# Nanobody substitutions against a CULT domain-containing protein

The target is a CULT domain-containing protein from Thermodesulfobacteriota.

Target sequence: MYAFRNGGRQGDETTPSVRQKIEKKAGEDEALFCKSCSNRITHRDQTISVSGSHTHTFFNPDGIVFELGCFRNAPGCLPAGEVTSEFTWFSGHVWCFALCRVCGVHLGWHYEMGESVFLGLILARLRE

Starting nanobody, numbered sequentially along the chain: EVQLVESGGGLVQAGGSLRLSCVASGITSSYNMIAWYRQPPGNERDWVATILGSSGVYADSVKGRFTVSRDNAKNTLYLQMNSLEPEDTATYYCWDGDYEIWGQGTLVTVSS

The predicted pose of the binder on its target:
């Protein structure tokens, strides 16, 4: 999530912006968290491309738009519900829902084709 | 436009049963994810159960006591609550995971 705004100005606009500097240490990977409860869901190093892209935009039967990111693993997710091929967005894959393991919020879908498994996670429901 | 309206709350004695309803309007897909949450007095909302198609997924605290079901002809989801305990006292809400909307809630009070 980008940036905060200090709406409570204390009379000086020369804020110490250097304290906002983000340093990434060598070898450190960034985790992704459930936006609703902050449970750790997955990591940037789990990012994969499926059908030529990491990100995909799809519509469900009700016309709701989802922007998914594809991940090899997401240990913070709980695969849930019936496995089905109905309305699958990834040809050849069956799917079930993926919920946050802690708070139960719908985070995306668990996909399988043979031994291949990945998660399509709704990026708007994750935070860095 | 999508709306969720809960009903069926009330006062019930420990060990009793109660069935809550969540009427959903504007939802056309049986694969929409709808969940039950509860907010005990003075506490945050806790997840209770989720219905996914015809299957239910449950929080550990309610497994074996609560059952979710769906009647698609009535656009209604049910939460059957059995073996109620005073700790189940809360305002119960349904939530639609696709539309990200909440119902207004229905109060359940379990007395000892």
């Amino acid at each position: 999530m980008y940036a905060f705004r200090n709406g409570g100005r204390q009379g000086d606009e020369t804020t110490p912006s250097v304290r906002q500097k983000i340093e990434k240490k060598a070898g450190e990977d960034e985790a992704l968290f459930c936006k609703s409860c902050s449970n750790r869901i997955t990591h940037r190093d789990q990012t994969i491309s499926v059908s030529g892209s990491h990100t995909h935009t799809f519509f469900n039967p009700d016309g709701i738009v989802f922007e998914l990111g594809c991940f090899r693993n997401a240990p913070g997710c709980l695969p849930a519900g019936e496995v089905t091929s109905e309305f699958t967005w990834f040809s050849g894959h069956v799917w079930c829902f993926a919920l946050c393991r802690v708070c139960g919020v719908h985070l995306g879908w668990h996909y399988e084709m043979g031994e291949s498994v990945f998660l399509g996670l709704i990026l708007a429901r994750l935070r860095e | 436009e999508v709306q969720l309206v809960e009903s069926g709350g009330g006062l019930v004695q420990a060990g009793g049963s109660l069935r809550l309803s969540c009427v959903a309007s504007g939802i056309t897909s049986s694969y929409n994810m709808i969940a039950w949450y509860r907010q005990p007095p003075g506490n945050e909302r806790d997840w209770v159960a989720t219905i996914l198609g015809s299957s239910g997924v449950y929080a550990d605290s309610v497994k074996g006591r609560f059952t979710v079901s769906r009647d698609n002809a009535k656009n209604t989801l049910y939460l059957q609550m059995n073996s109620l305990e005073p700790e189940d006292t809360a305002t119960y809400y349904c939530w639609d995971g696709d539309y990200e909307i909440w119902g207004q809630g229905t109060l359940v009070t379990v007395s000892s």

All structures and binding effects here are computed predictions, not measurements.

## Trial 1: L52Y/G97D/E100H

With L52Y/G97D/E100H, the modelled interaction gets weaker than in the starting design, and no reliable pose emerges. Originally, binder L52 in CDR2 rests against target A80, G81 and F97. In CDR3, G97 makes a backbone hydrogen bond to target R125, and E100 forms a salt bridge with it. Histidine probably cannot replace that bridge, though any of the substitutions could be responsible.

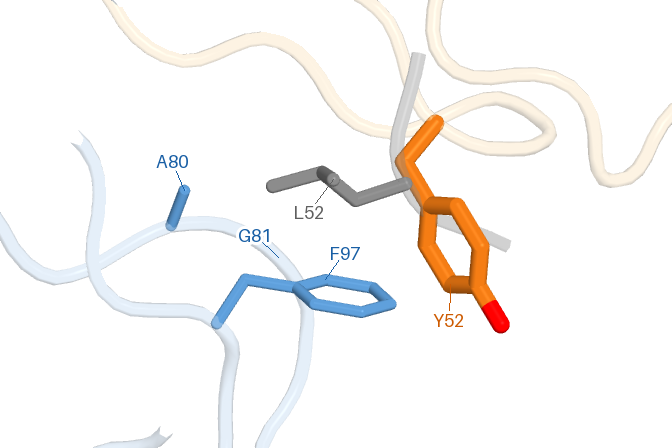
L52Y near target A80, G81 and F97, with the old side chain gray, the new one orange and target residues blue. In every panel, a dashed line is a polar contact in that particular model; only those that persist from model to model count as bonds in the text.

## Trial 2: G97Q

G97Q leaves the modelled interaction essentially unchanged. The glutamine lies against target V105, H106 and R125 and hydrogen-bonds to the H106 backbone. However, binder T28 and Y31 in CDR1 lose their hydrogen bonds to target D62 and E86, which may cancel the gain. The starting design remains the incumbent.

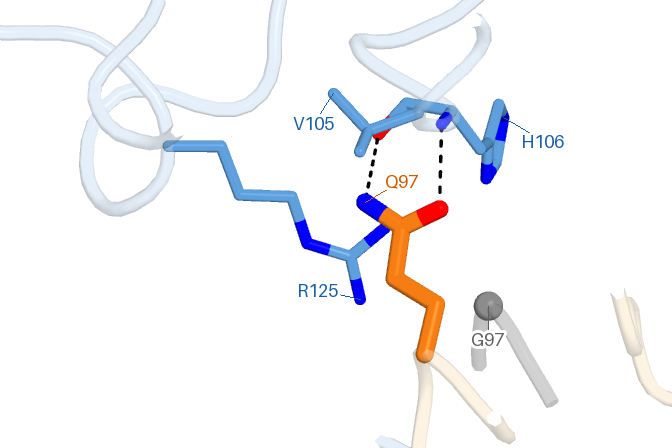
G97Q beside target V105, H106 and R125.

## Trial 3: S29G/Y31P/L52F

The modelled interface deteriorates with S29G/Y31P/L52F, and the binder cannot be placed with confidence. In the incumbent, S29 only grazes target P61 and D62, while Y31 hydrogen-bonds to target E86 and leans on F87. Proline removes that hydroxyl and could distort CDR1, but the accompanying substitutions prevent assigning blame.

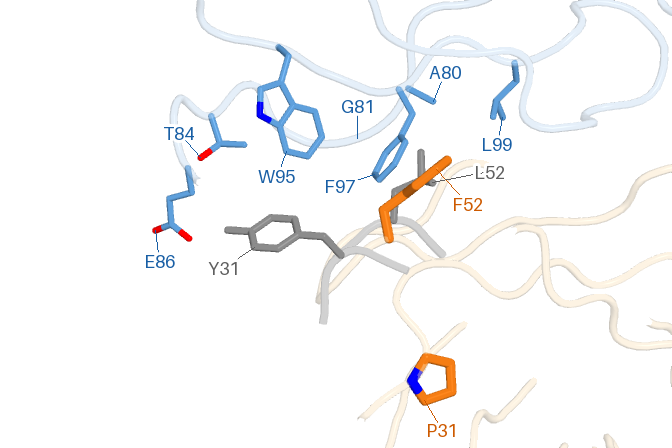
L52F and Y31P amid target residues including A80, E86, W95 and F97.

## Trial 4: S55D/G97E

S55D/G97E weakens the modelled interaction and leaves the pose uncertain. Binder S55 in CDR2 brushes target G81 and E82, so an aspartate there might be repelled by E82. Glutamate at 97 adds a charge where the similarly sized glutamine is tolerated, making it another suspect.

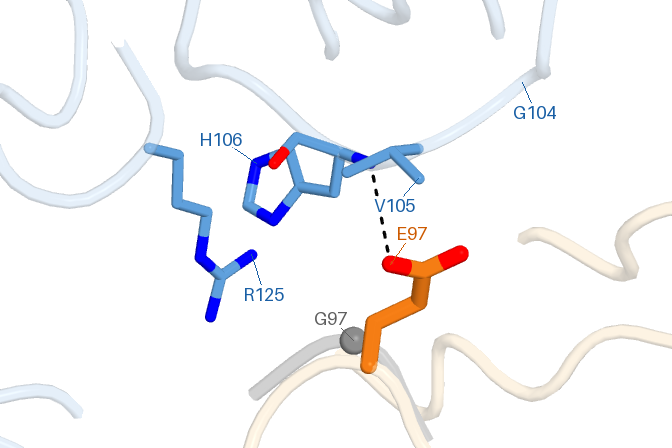
G97E near target G104, V105, H106 and R125.

## Trial 5: Y99E

Y99E alone makes the modelled interface deteriorate, with no dependable pose. Binder Y99 in CDR3 covers target I64. Glutamate is a poor partner for that hydrophobic side chain and would bring negative charge near target D62, so both packing and electrostatics may suffer.

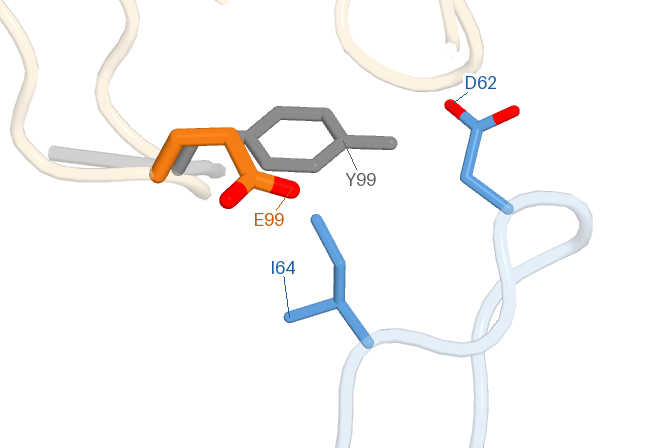
Y99E, overlaid on the earlier pose, near target D62 and I64.

## Trial 6: D98L/Y99N

The modelled interaction gets weaker with D98L/Y99N, again without a trustworthy pose. Binder D98 sits unfavorably close to acidic target D62, but it also hydrogen-bonds to N60 and contacts I64 and F66. Leucine removes the like charge at the price of that hydrogen bond, while asparagine takes the ring away from target I64. Either loss could matter.

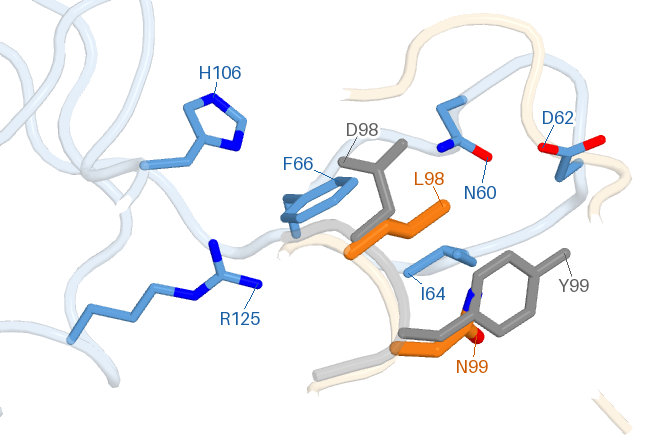
D98L and Y99N, overlaid on the earlier pose, near target N60, D62, I64 and F66.

## Trial 7: S29N/T50M/Y99W

Under S29N/T50M/Y99W, the modelled interface deteriorates sharply and the pose is unresolved. Binder T50 in CDR2 already meets target L99, and binder Y99 meets I64. Larger side chains may crowd those contacts, although neither is tested apart from S29N.

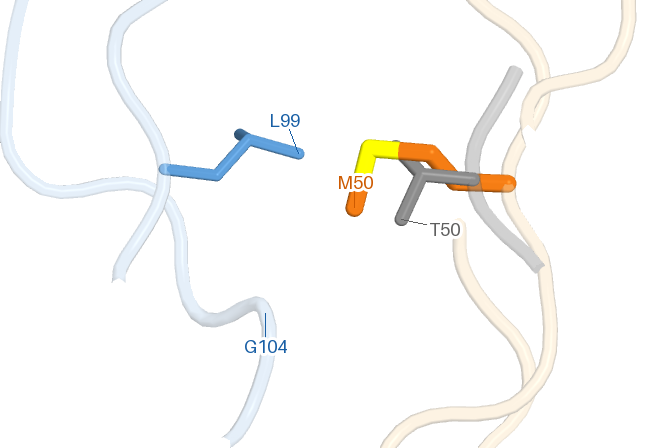
T50M near target L99 and G104.

## Trial 8: S54Y/S55N/G97F

S54Y/S55N/G97F makes the modelled interaction much weaker, with no credible placement. The binder's two serines only skim the target loop around E82, and its G97 lies by target R125. Aromatic rings may be hard to fit at 54 or 97, but the cause is not isolated.

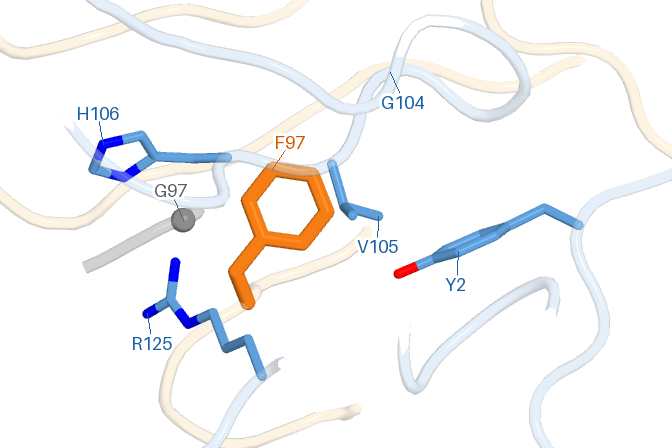
Binder G97F near target Y2, V105, H106 and R125.

## Trial 9: V57A/G97S

With V57A/G97S, the modelled interface improves, and this becomes the incumbent. Binder S97 keeps the backbone bond to target R125 and adds hydrogen bonds to H106 and R125, as suits a small hydroxyl between polar side chains. A57 gives up the valine's contact with target A80.

Elsewhere, binder Y99 gains a hydrogen bond to target D62 and S29 settles against P61, while framework Y37 loses its bond to the target C103 backbone. The credit belongs to the pair of substitutions.

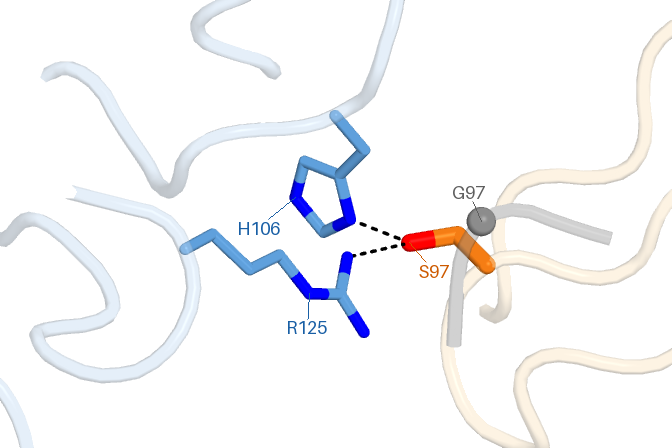
G97S beside target H106 and R125.

## Trial 10: S29W

The modelled interaction gets weaker with S29W. Binder S29 touches target P61 and hydrogen-bonds through its backbone to D62, whereas tryptophan finds no lasting partner. Neighboring T28 also loses its bond to target D62, suggesting that the bulky ring unsettles this end of CDR1.

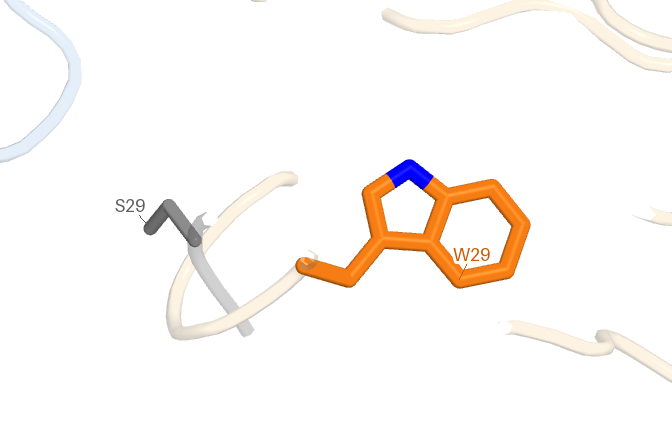
S29W, with the old binder overlaid on the new pose and no target residue close enough to draw.

## Trial 11: S30G/L52I/S97G

S30G/L52I/S97G makes no real difference to the modelled interaction, so the incumbent stays. Binder position 30 has no persistent contact either way, and I52 meets the same target A80, G81 and F97 as leucine. G97 loses the serine's bonds, but the pose shifts and binder Y37 regains its bond to target C103. Such compensation may explain why S97 is dispensable here.

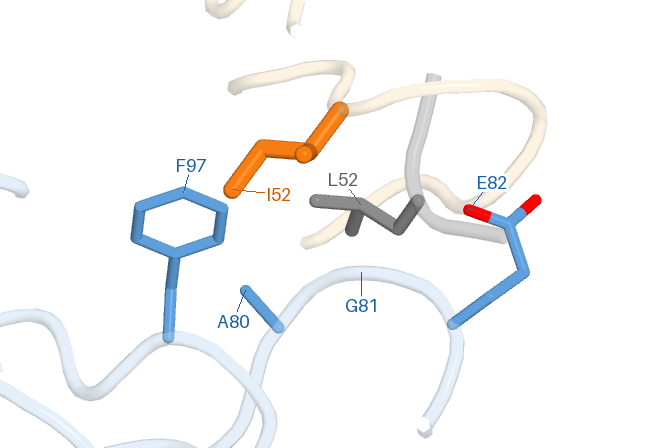
L52I near target A80, G81, E82 and F97.

## Trial 12: S29K

The modelled interface holds steady with S29K, which is not retained. Lysine loses the serine's contacts with target P61 and D62 and forms no stable salt bridge. Unlike tryptophan, it spares the bond from binder T28 to target D62, which may matter more than position 29's own contacts.

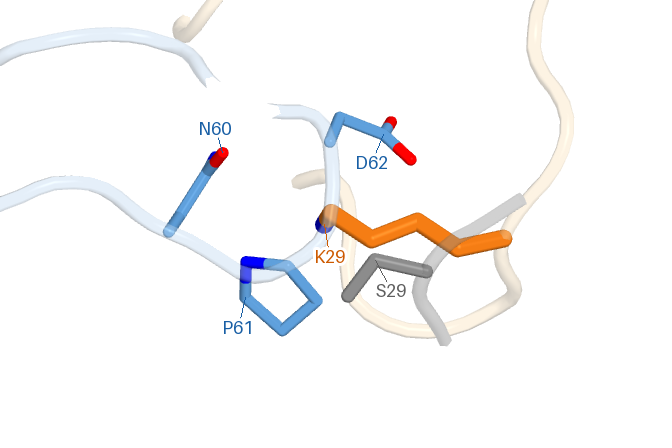
S29K near target N60, P61 and D62.

## Trial 13: M33F

M33F makes the modelled interaction much stronger and gives a new incumbent. At this CDR1 position, both side chains contact target F97, L99 and H106. A flat, rigid ring probably fills this largely nonpolar patch better than flexible methionine.

Binder L52 also leaves target A80 for W95 and C96 and gains a backbone hydrogen bond with E82, while binder Y31 loses its hydrogen bond to target E86.

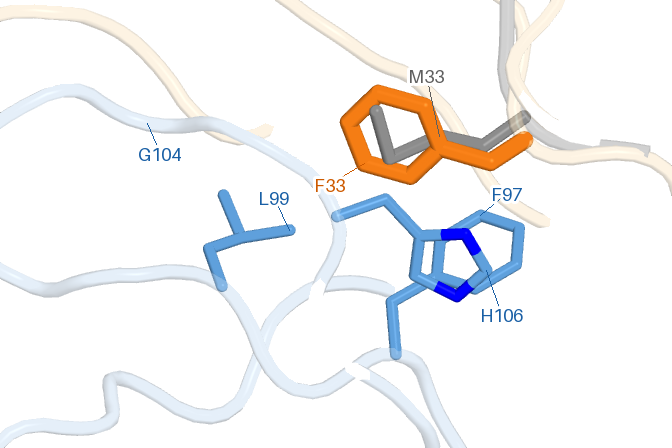
M33F near target F97, L99, G104 and H106.

## Trial 14: F33Y/S97R/Y99D

The modelled interface deteriorates severely with F33Y/S97R/Y99D, and no convincing pose remains. Each substitution is a plausible liability. Binder Y33 brings a hydroxyl into the greasy patch, R97 puts positive charge beside target R125, and D99 replaces a hydrogen-bond donor to target D62 with a like charge.

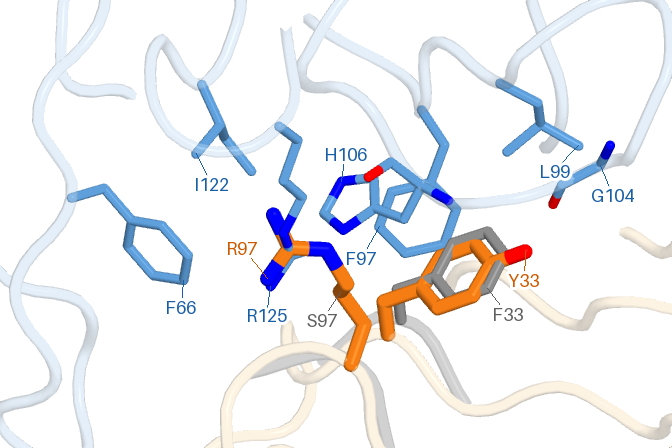
F33Y and S97R, overlaid on the earlier pose, near target F97, L99, H106 and R125.

## Trial 15: Y31A

With Y31A, the modelled interaction gets far weaker. The incumbent's tyrosine spans target T84, E86, F87 and W95, while alanine reaches only F87 and W95. The lost coverage probably outweighs the contacts that binder W95 gains with target V105 and H106.

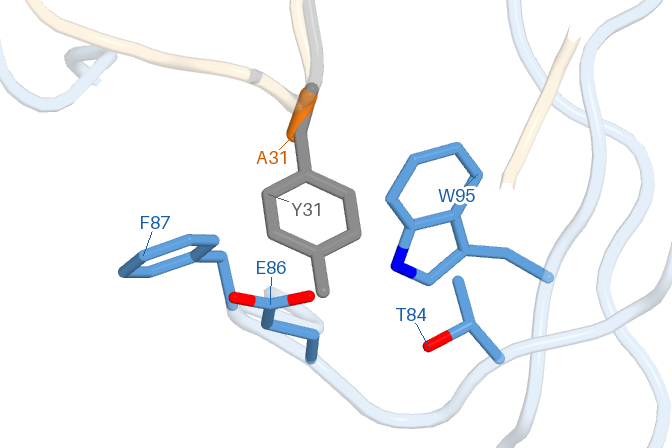
Y31A near target T84, E86, F87 and W95.

## Trial 16: Y31A/L52Q/G56T

Y31A/L52Q/G56T improves the modelled interface and replaces the incumbent. The pose shifts, leaving binder A31 against only target F87. Q52 keeps the leucine's contacts with target W95 and F97, loses the backbone bond to E82, and hydrogen-bonds to W109. T56 just brushes target G81, E82 and F97, where glycine had no consistent contact.

Binder N32 now hydrogen-bonds to target N60, and T50 meets target F97. Since Y31A alone is so damaging, L52Q, G56T or both appear to compensate, perhaps by reseating CDR2.

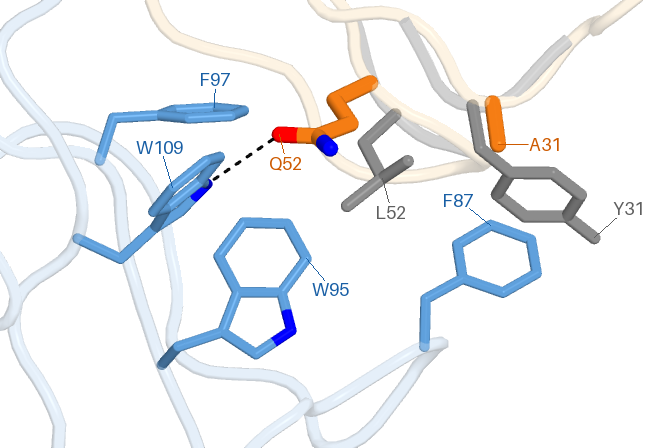
L52Q and Y31A near target F87, W95, F97 and W109, with the old binder overlaid on the new pose.

## What this target wants from a binder

The best design carries Y31A/M33F/L52Q/G56T/V57A/G97S, and its modelled interaction is much stronger than the starting design's, with a confidently predicted interface.

Final sequence: EVQLVESGGGLVQAGGSLRLSCVASGITSSANFIAWYRQPPGNERDWVATIQGSSTAYADSVKGRFTVSRDNAKNTLYLQMNSLEPEDTATYYCWDSDYEIWGQGTLVTVSS

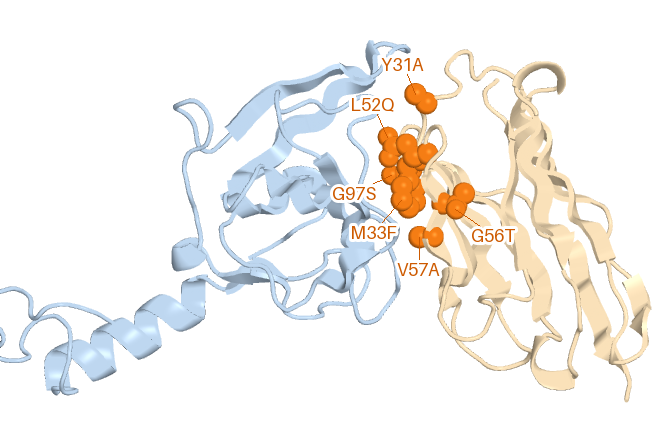
The final complex, with the target pale blue, the binder pale orange and side chains that differ from the start as orange spheres.

Most clearly, the predictions favor phenylalanine at binder position 33, against target F97, L99 and H106. Framework Y37 and W47 flank it at target G104, and binder W95 covers target V105 and H106.

The target's W95 and F97 need covering too. Leucine at binder 52 works with tyrosine at 31, while glutamine, which bonds to target W109, works alongside A31 and T56. Shrinking binder 31 on its own is strongly disfavored.

In CDR3, the favored arrangement is a small polar residue at 97 for target H106 and R125, D98 for target N60, Y99 for target D62 and I64, and E100 for the salt bridge to target R125. In CDR1, it is T28 bonded to target D62.

The predictions argue against acid at binder 99 and tryptophan at 29. Charged or aromatic residues at binder 97, and aromatics at 52, also warrant caution, although they appear only in combination with other substitutions.